# Designing a nanobody against a bacterial peroxiredoxin

The starting design is a nanobody of 119 residues, modelled against two helices of a peroxiredoxin from Pseudomonadota. The target sequence may represent just one domain of that protein. All structures and binding effects described here are computed predictions, and none has been measured.

Target sequence: MPGVRGLTIVVASTDAERFGSACTLASAHAALGGRTRLYLHDAAVRVLTAEHRLLATAQELGVAVIACQTGLAAQGVALPAGTEGGGMVSLLADLGDDRLIVV

Starting nanobody: QVQLQESGGGLVQAGGSLRLSCAASGITVRGNVLAWYRQTPGKQRERIAIIVLTGKIKYVDSVKGRFTISRDDAKNTMYLQMNSLIPEDTAVYYCNLHAFDGDIIDGFWGRGTQVTVSS

Backbone model:
Amino acid sequence: MPGVRGLTIVVASTDAERFGSACTLASAHAALGGRTRLYLHDAAVRVLTAEHRLLATAQELGVAVIACQTGLAAQGVALPAGTEGGGMVSLLADLGDDRLIVV
Amino acid sequence: QVQLQESGGGLVQAGGSLRLSCAASGITVRGNVLAWYRQTPGKQRERIAIIVLTGKIKYVDSVKGRFTISRDDAKNTMYLQMNSLIPEDTAVYYCNLHAFDGDIIDGFWGRGTQVTVSS
């Protein structure tokens, strides 16, 4: 019985409802014990400027939140505690056999 | 009303053991995600042990082999057995439960119990 495959979710849009769905999916996957990463691409890093309940829940369940370094710089967003900085190359280099989706 | 109450913390010498308990009321421990966190002043809470929905158990490296998370569904309680304690284990320990109602996920926290490990 193989384990749950990892899941990497790229958040490419700034739509709040799609972001909420991405967090819910990440939380469900993590709750099943799967490695789960949520990557905030470009302008999507702006979700980090305020508290977000669904994102907090995902982090509590073990979802790794990775923010695009160039996005942080372009949007003037400081990297919050508990969030990693990164980019697409490093994300893919560490992908392994994760499922990859773009929201 | 959901409540989680930790007990069993205290002062212990290095090399000693403690068992933490977390009694749940208003919600069952069975079928939910159960976790223990700890926090030292000035640092973020760290999740150190978790039972996921499938029943699989995971630990952070710093406690593997020394700490054991478990649950007793009949007593509606989760536990953390802490062996071979070291001063670096000194922290406030929190139990945590996430419950799922369809796509709605609710998280609950205990008030915390202090564990102090003296050298």
């Amino acid at each position: 019985m193989p384990g749950v495959r990892g899941l990497t979710i790229v958040v490419a849009s700034t739509d709040a409802e799609r972001f909420g769905s991405a967090c819910t999916l990440a939380s469900a996957h993590a709750a099943l014990g799967g490695r789960t990463r949520l990557y905030l691409h470009d302008a999507a890093v702006r979700v980090l400027t305020a508290e977000h309940r669904l994102l907090a829940t995902a982090q509590e369940l073990g979802v790794a939140v990775i923010a695009c370094q160039t996005g942080l710089a372009a949007q003037g967003v400081a990297l919050p505690a508990g969030t990693e900085g990164g980019g697409m190359v490093s994300l893919l280099a560490d992908l392994g056999d994760d499922r990859l989706i773009v929201v | 009303q959901v409540q989680l109450q930790e007990s069993g913390g205290g002062l212990v010498q290095a090399g000693g053991s403690l068992r933490l308990s977390c009694a749940a009321s208003g919600i069952t421990v069975r079928g939910n995600v159960l976790a223990w966190y700890r926090q030292t002043p000035g640092k973020q809470r760290e999740r150190i042990a978790i039972i996921v929905l499938t029943g699989k158990i995971k630990y952070v490296d710093s406690v593997k082999g020394r700490f054991t998370i478990s649950r007793d569904d009949a007593k509606n309680t989760m536990y953390l057995q802490m062996n071979s304690l070291i001063p670096e284990d000194t922290a406030v320990y929190y139990c945590n439960l996430h419950a799922f109602d369809g796509d709605i996920i609710d998280g609950f926290w205990g008030r915390g119990t202090q564990v102090t490990v003296s050298s």

Numbering runs sequentially along each chain and follows no antibody scheme.

One target helix ends in Ala31 and Leu32, followed by Gly33 in a loop. The nanobody's CDR2 covers this corner with Val52, Leu53 and Lys58. Leu53 makes a backbone-to-backbone hydrogen bond with target Ala31, and Lys58 bonds to the backbone of target Gly33. Phe100 in CDR3 rests on target Ala31, while Val33 in CDR1 bridges target Ala31 and Leu61.

The other helix presents Thr57, Glu60 and Leu61. In CDR3, Ile105 lies against target Thr57, and His98 hydrogen-bonds to target Glu60. The framework helps too: Trp109 leans on target Glu60, while Tyr37, Arg47 and Gln44 bond to the target backbone at Glu60, Leu61 and Gly82, respectively.

Each design adds mutations to the running best, initially this nanobody, and is compared with it. Mutations are always in the binder.

## 1. Thr54 to Val and Ile105 to Phe

Mutating Thr54 to Val in CDR2 and Ile105 to Phe in CDR3 is predicted to impair binding greatly. Thr54 originally grazes target Leu32 and Ile105 rests on target Thr57, but the variant cannot be placed reliably. Valine removes a hydroxyl and phenylalanine adds a rigid ring, and either could be responsible. The starting design remains the running best.

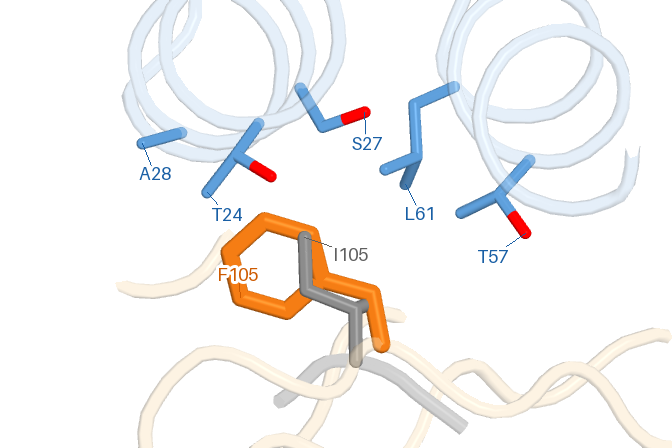
Ile105 to Phe near target Thr24, Thr57 and Leu61, with the old side chain gray, the new one orange and target residues blue. Here and below, any dashes link polar atoms that lie close in one sampled model; the text goes by what most predictions agree on, which may be fewer bonds.

## 2. Leu53 to Tyr and His98 to Ala

With Leu53 to Tyr in CDR2 and His98 to Ala in CDR3, the design is a far poorer predicted binder and is dropped. No dependable pose emerges. Alanine cannot reproduce the hydrogen bond from His98 to target Glu60 or its packing on Glu60 and Leu61. Tyrosine may also be too bulky where Leu53 fits against target Ala31 and Leu32.

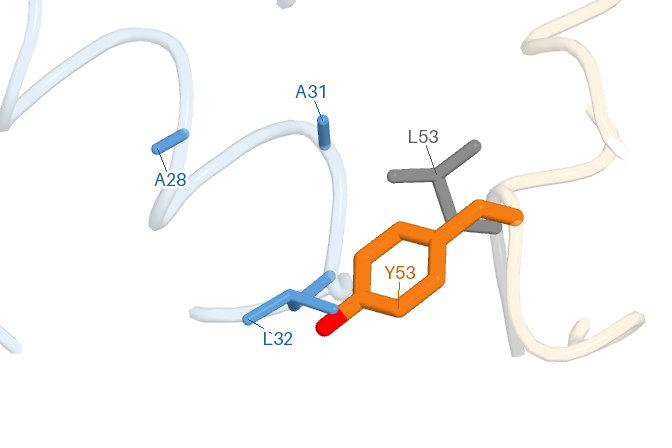
Leu53 to Tyr beside target Ala28, Ala31 and Leu32, with the variant laid onto the earlier design's pose.

## 3. Asn96 to Lys and Ile105 to Gln

Two CDR3 mutations, Asn96 to Lys and Ile105 to Gln, are predicted to impair binding severely. Asn96 only brushes target Glu60, so a lysine might seem able to form a salt bridge, but the model finds no convincing arrangement. The long lysine may not fit, or polar glutamine may poorly replace isoleucine against target Thr57. Neither is kept.

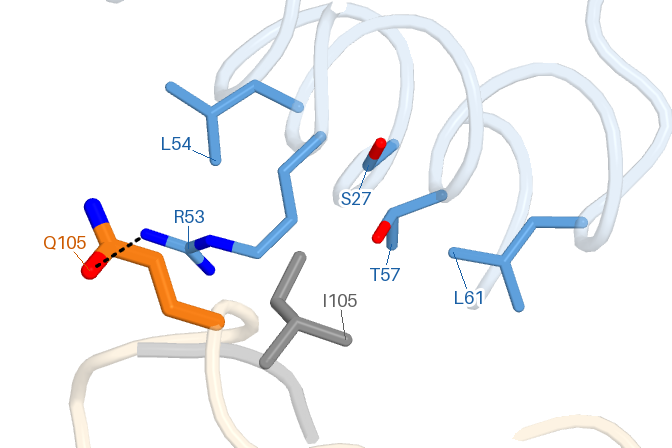
Ile105 to Gln near target Ser27, Leu54, Thr57 and Leu61.

## 4. Lys58 to Thr and Phe100 to Met

Lys58 to Thr in CDR2, with Phe100 to Met in CDR3, leaves predicted binding about the same. Threonine gives up the lysine's contact with target Gly33, and methionine only skims target Ala31. Framework Gln44 also loses hold of target Ala81 and Gly82. These contacts appear dispensable at this stage, but the running best is unchanged.

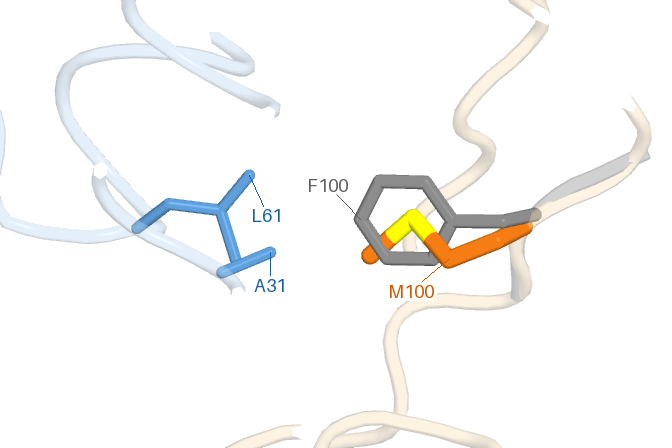
Phe100 to Met beside target Ala31 and Leu61.

## 5. Arg30 to Ser and Val52 to Phe

Combining Arg30 to Ser in CDR1 with Val52 to Phe in CDR2 gives a better predicted binder, the new running best. Binder position 30 makes no lasting contact in either form. Val52 covers target Leu32 and Gly33, whereas phenylalanine also reaches Ala31, and nearby Thr54 now packs against target Leu32.

A broad ring plausibly suits this corner because alanine and glycine leave the backbone accessible, although the serine may contribute too. The gain comes despite the loss of Gln44's contacts and Lys58's hydrogen bond.

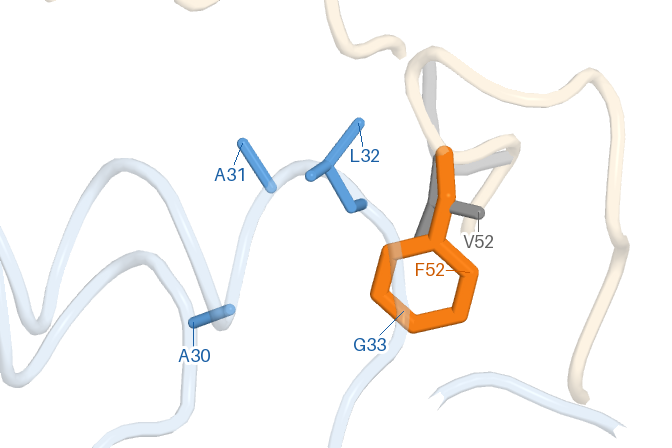
Val52 to Phe beside target Ala30, Ala31, Leu32 and Gly33.

## 6. Val33 to Glu and His98 to Ala

Val33 to Glu in CDR1 and His98 to Ala in CDR3 are predicted to impair binding heavily, and both are discarded. The variant has no trustworthy pose. Glutamate brings charge to where valine meets nonpolar target Ala31 and Leu61, while alanine removes the histidine that bonds to target Glu60. His98 to Ala has now accompanied two large losses, which suggests the histidine matters without isolating its effect.

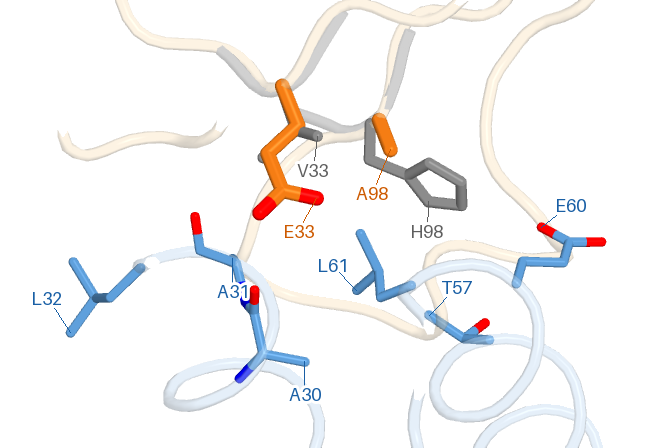
Val33 to Glu and His98 to Ala near target Ala31, Glu60 and Leu61, with the variant laid onto the earlier design's pose.

## 7. Val33 to Lys and Phe52 to Tyr

The design carrying Val33 to Lys in CDR1 and Phe52 to Tyr in CDR2 is a poorer predicted binder and is set aside. Tyrosine preserves the ring's contacts with target Ala31, Leu32 and Gly33. Lysine still lies against target Leu61 but loses Ala31. Charge of either sign may be unwelcome at this nonpolar spot, though the tyrosine hydroxyl could also carry a cost.

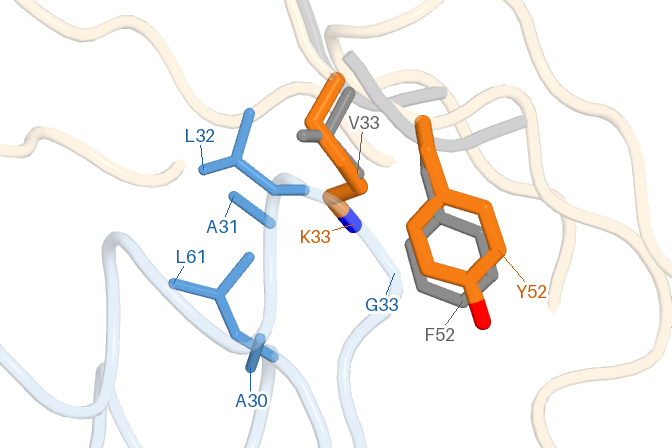
Phe52 to Tyr and Val33 to Lys near target Ala31, Leu32, Gly33 and Leu61.

## 8. Phe52 to Thr and Asp103 to Gly

Changing Phe52 to Thr in CDR2 and Asp103 to Gly in CDR3 makes a much poorer predicted binder. Its placement on the target is uncertain. Small, polar threonine probably cannot cover target Ala31 through Gly33 as the ring does. Glycine removes the side chain that lies against target Thr24 and may loosen the loop. The running best stands.

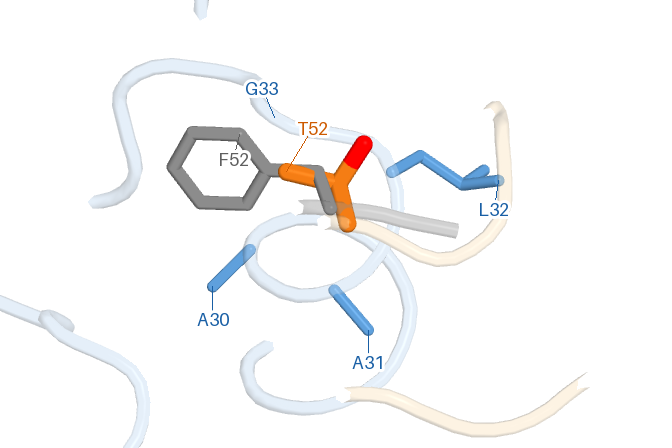
Phe52 to Thr beside target Ala30, Ala31, Leu32 and Gly33.

## 9. Lys58 to Glu and Asp106 to Ser

Lys58 to Glu in CDR2, together with Asp106 to Ser in CDR3, is predicted to improve binding, and this design becomes the running best. Lys58 has only a faint contact with target Gly33 by now, and neither new residue steadily touches the target.

The gains appear nearby in CDR2: Thr54 hydrogen-bonds to the backbone of target Leu32, and Lys56 to that of Gly33. Helix ends often expose carbonyl oxygens that welcome such donors. Glu58 might help orient Lys56, but its effect cannot be separated from the serine's.

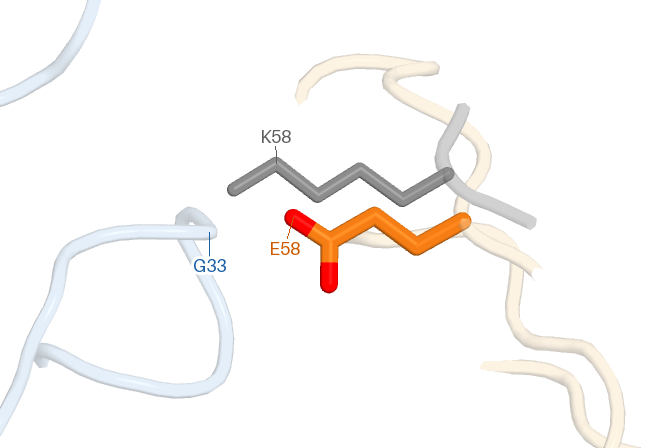
Lys58 to Glu near target Gly33.

## 10. Phe52 to Val and Thr54 to Leu

Within CDR2, Phe52 to Val and Thr54 to Leu are together predicted to impair binding. Valine keeps target Leu32 and Gly33 but loses Ala31. Leucine still touches target Leu32 but has no hydroxyl, and the hydrogen bond there disappears, as does the one from Lys56 to target Gly33. Nonpolar contact alone seems insufficient at this corner, and neither mutation is retained.

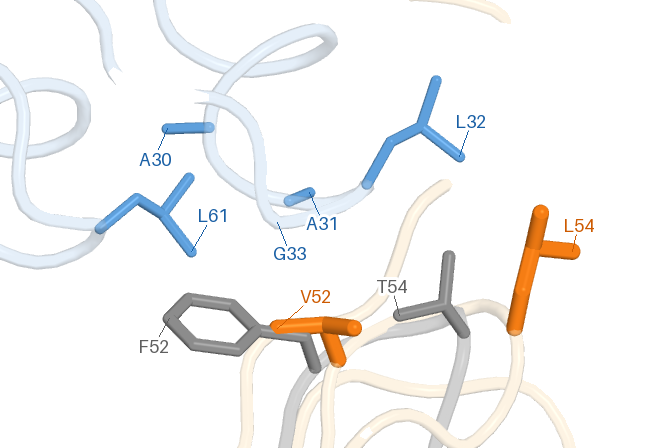
Phe52 to Val and Thr54 to Leu near target Ala31, Leu32 and Gly33.

## 11. Asn32 to Ser and Ala99 to Arg

Asn32 to Ser in CDR1 and Ala99 to Arg in CDR3 yield a better predicted binder, which takes over as the running best. Neither position holds a stable target contact before or after. However, neighbouring Phe100 extends its packing from target Ala31 to Ser27, Ala28 and Leu61. One or both mutations may shape the loops so that the ring settles between the two helices.

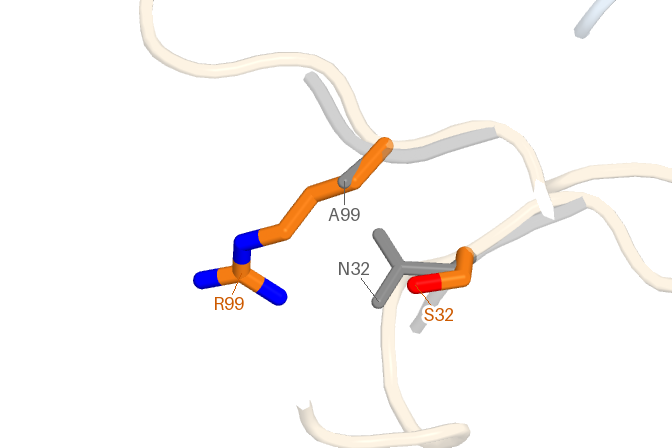
Asn32 to Ser and Ala99 to Arg, with no target residue close enough to be drawn.

## 12. Thr54 to His and Ile105 to Thr

Thr54 to His in CDR2, paired with Ile105 to Thr in CDR3, is predicted to impair binding sharply and is not kept. Histidine touches target Met1 and Leu32 but loses threonine's hydrogen bond to the Leu32 backbone. In the running best, Ile105 spans target Thr24 and Thr57, whereas the shorter threonine reaches only Thr57. The added Met1 contact does not appear to offset these losses.

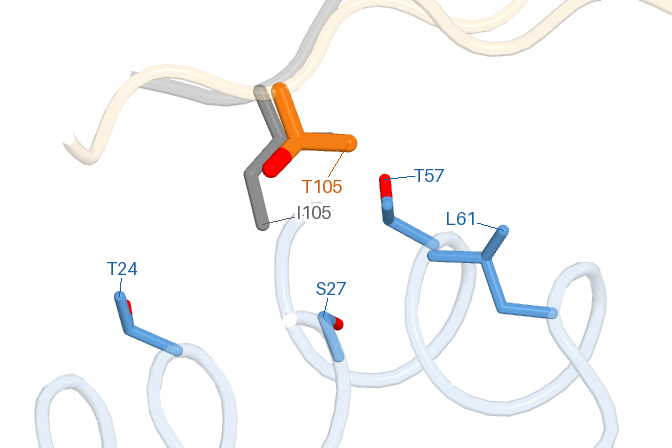
Ile105 to Thr near target Thr24, Ser27, Thr57 and Leu61.

## 13. Gly31 to Asn and Asp101 to Arg

Predicted binding is essentially unchanged by Gly31 to Asn in CDR1 and Asp101 to Arg in CDR3. Neither position engages the target in either form, which may explain why even a charge reversal is tolerated. Phe100 loses its contact with target Leu61 at no evident cost. The running best stays in place.

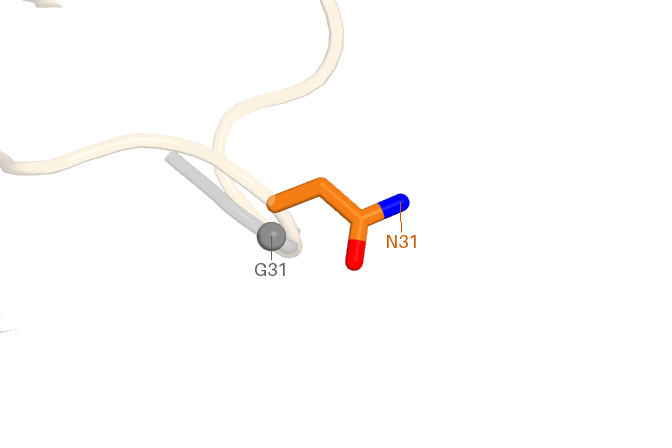
Gly31 to Asn, with no target residue near enough to be shown.

## 14. Lys56 to His and Phe100 to Pro

Mutating Lys56 to His in CDR2 and Phe100 to Pro in CDR3 produces a poorer predicted binder, which is dropped. Histidine trades the hydrogen bond to target Gly33 for contact with Met1. Proline loses all of the phenylalanine's packing, although Ile105 picks up target Ser27 and Leu61. Since methionine was tolerated at position 100 earlier, proline's short reach or rigid backbone may matter more than the loss of aromatic character.

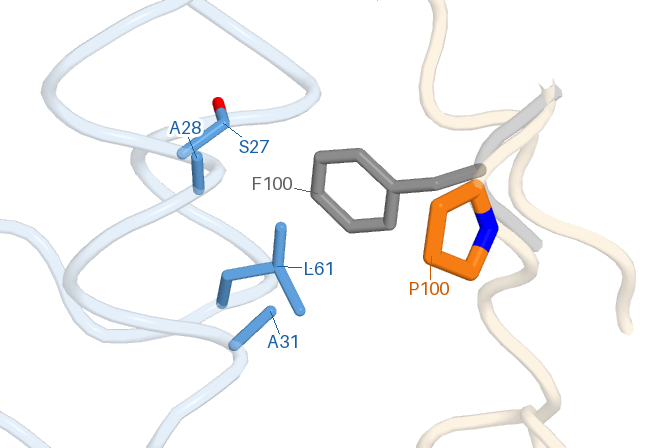
Phe100 to Pro near target Ser27, Ala28, Ala31 and Leu61.

## 15. Asp103 to Ser and Ile105 to Val

Asp103 to Ser and Ile105 to Val, both in CDR3, are predicted to impair binding. Both original residues rest on target Thr24. Serine hardly reaches it, and valine, one carbon shorter than isoleucine, retains only target Thr57. Side-chain length therefore seems to matter along this edge. The running best keeps Asp103 and Ile105.

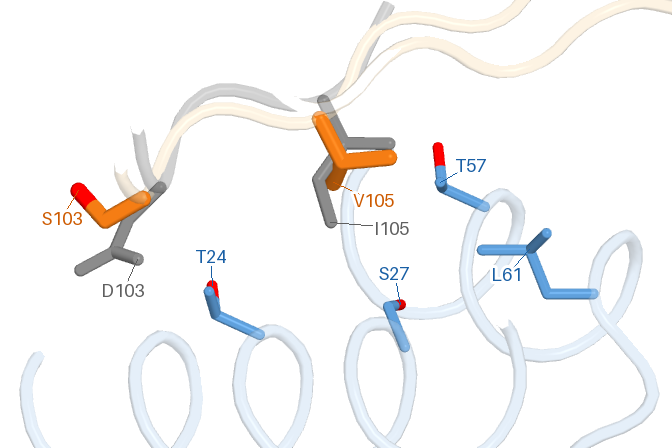
Ile105 to Val and Asp103 to Ser near target Thr24, Ser27, Thr57 and Leu61.

## 16. Phe52 to Ile and Thr54 to Val

With Phe52 to Ile and Thr54 to Val in CDR2, the design is a far poorer predicted binder and is not carried forward. Isoleucine covers target Leu32 and Gly33 but misses Ala31. Valine resembles threonine in shape but lacks its hydroxyl, so it loses the hydrogen bond and only grazes target Leu32. The result again points to a ring beside a small hydrogen-bond donor, without apportioning the loss between them.

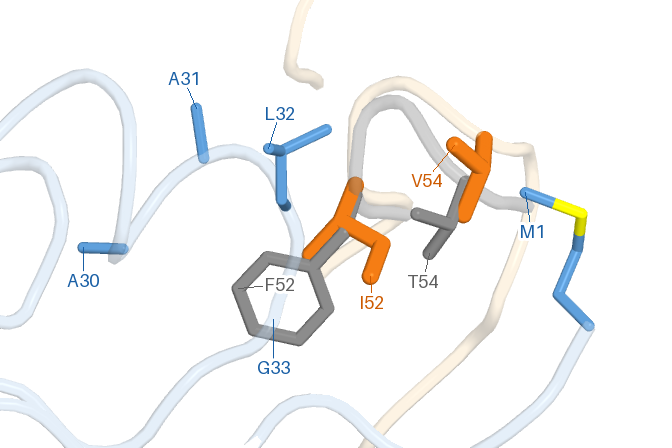
Phe52 to Ile and Thr54 to Val near target Met1, Ala31, Leu32 and Gly33.

## What the predictions favor

The best overall is design 11, a far better predicted binder than the start, with a modelled interface of moderate confidence. It carries Arg30 to Ser, Asn32 to Ser, Val52 to Phe, Lys58 to Glu, Ala99 to Arg and Asp106 to Ser.

Final nanobody: QVQLQESGGGLVQAGGSLRLSCAASGITVSGSVLAWYRQTPGKQRERIAIIFLTGKIEYVDSVKGRFTISRDDAKNTMYLQMNSLIPEDTAVYYCNLHRFDGDIISGFWGRGTQVTVSS

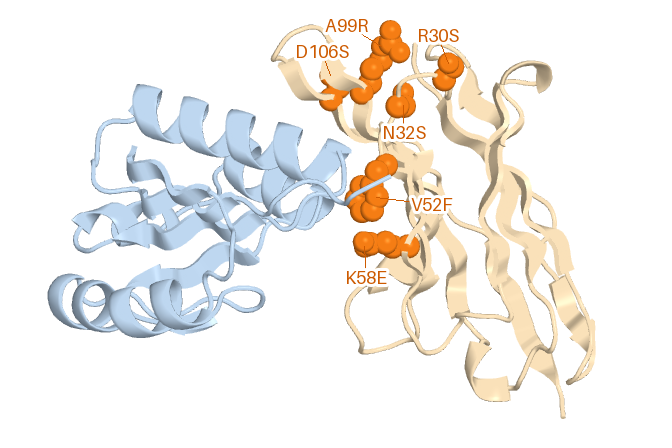
The whole final complex, with the target pale blue, the binder pale orange and side chains that differ from the start shown as orange spheres.

Of these new residues, only Phe52 steadily touches the target, so the others may help indirectly or simply be passengers. Because mutations came in pairs, preferences at single positions remain inferences.

At the target's Ala31, Leu32 and Gly33 corner, the predictions favor nonpolar cover combined with hydrogen bonds to the backbone. The binder supplies an aromatic ring at Phe52, packing and a backbone bond at Leu53, and donors at Thr54 and Lys56.

Across the two helices, they favor a compact nonpolar residue at binder position 33 and a large hydrophobic one at 100. Isoleucine at 105 spans target Thr24 and Thr57, with Asp103 also resting on Thr24. Target Glu60 is held by binder His98 and Trp109, while framework Tyr37 and Arg47 both bond to its backbone in the final model.

In the binder, the predictions argue against charge at 33, smaller side chains at 52, 98 or 103, proline at 100, and replacing Thr54 or Ile105, even with something as similar as valine.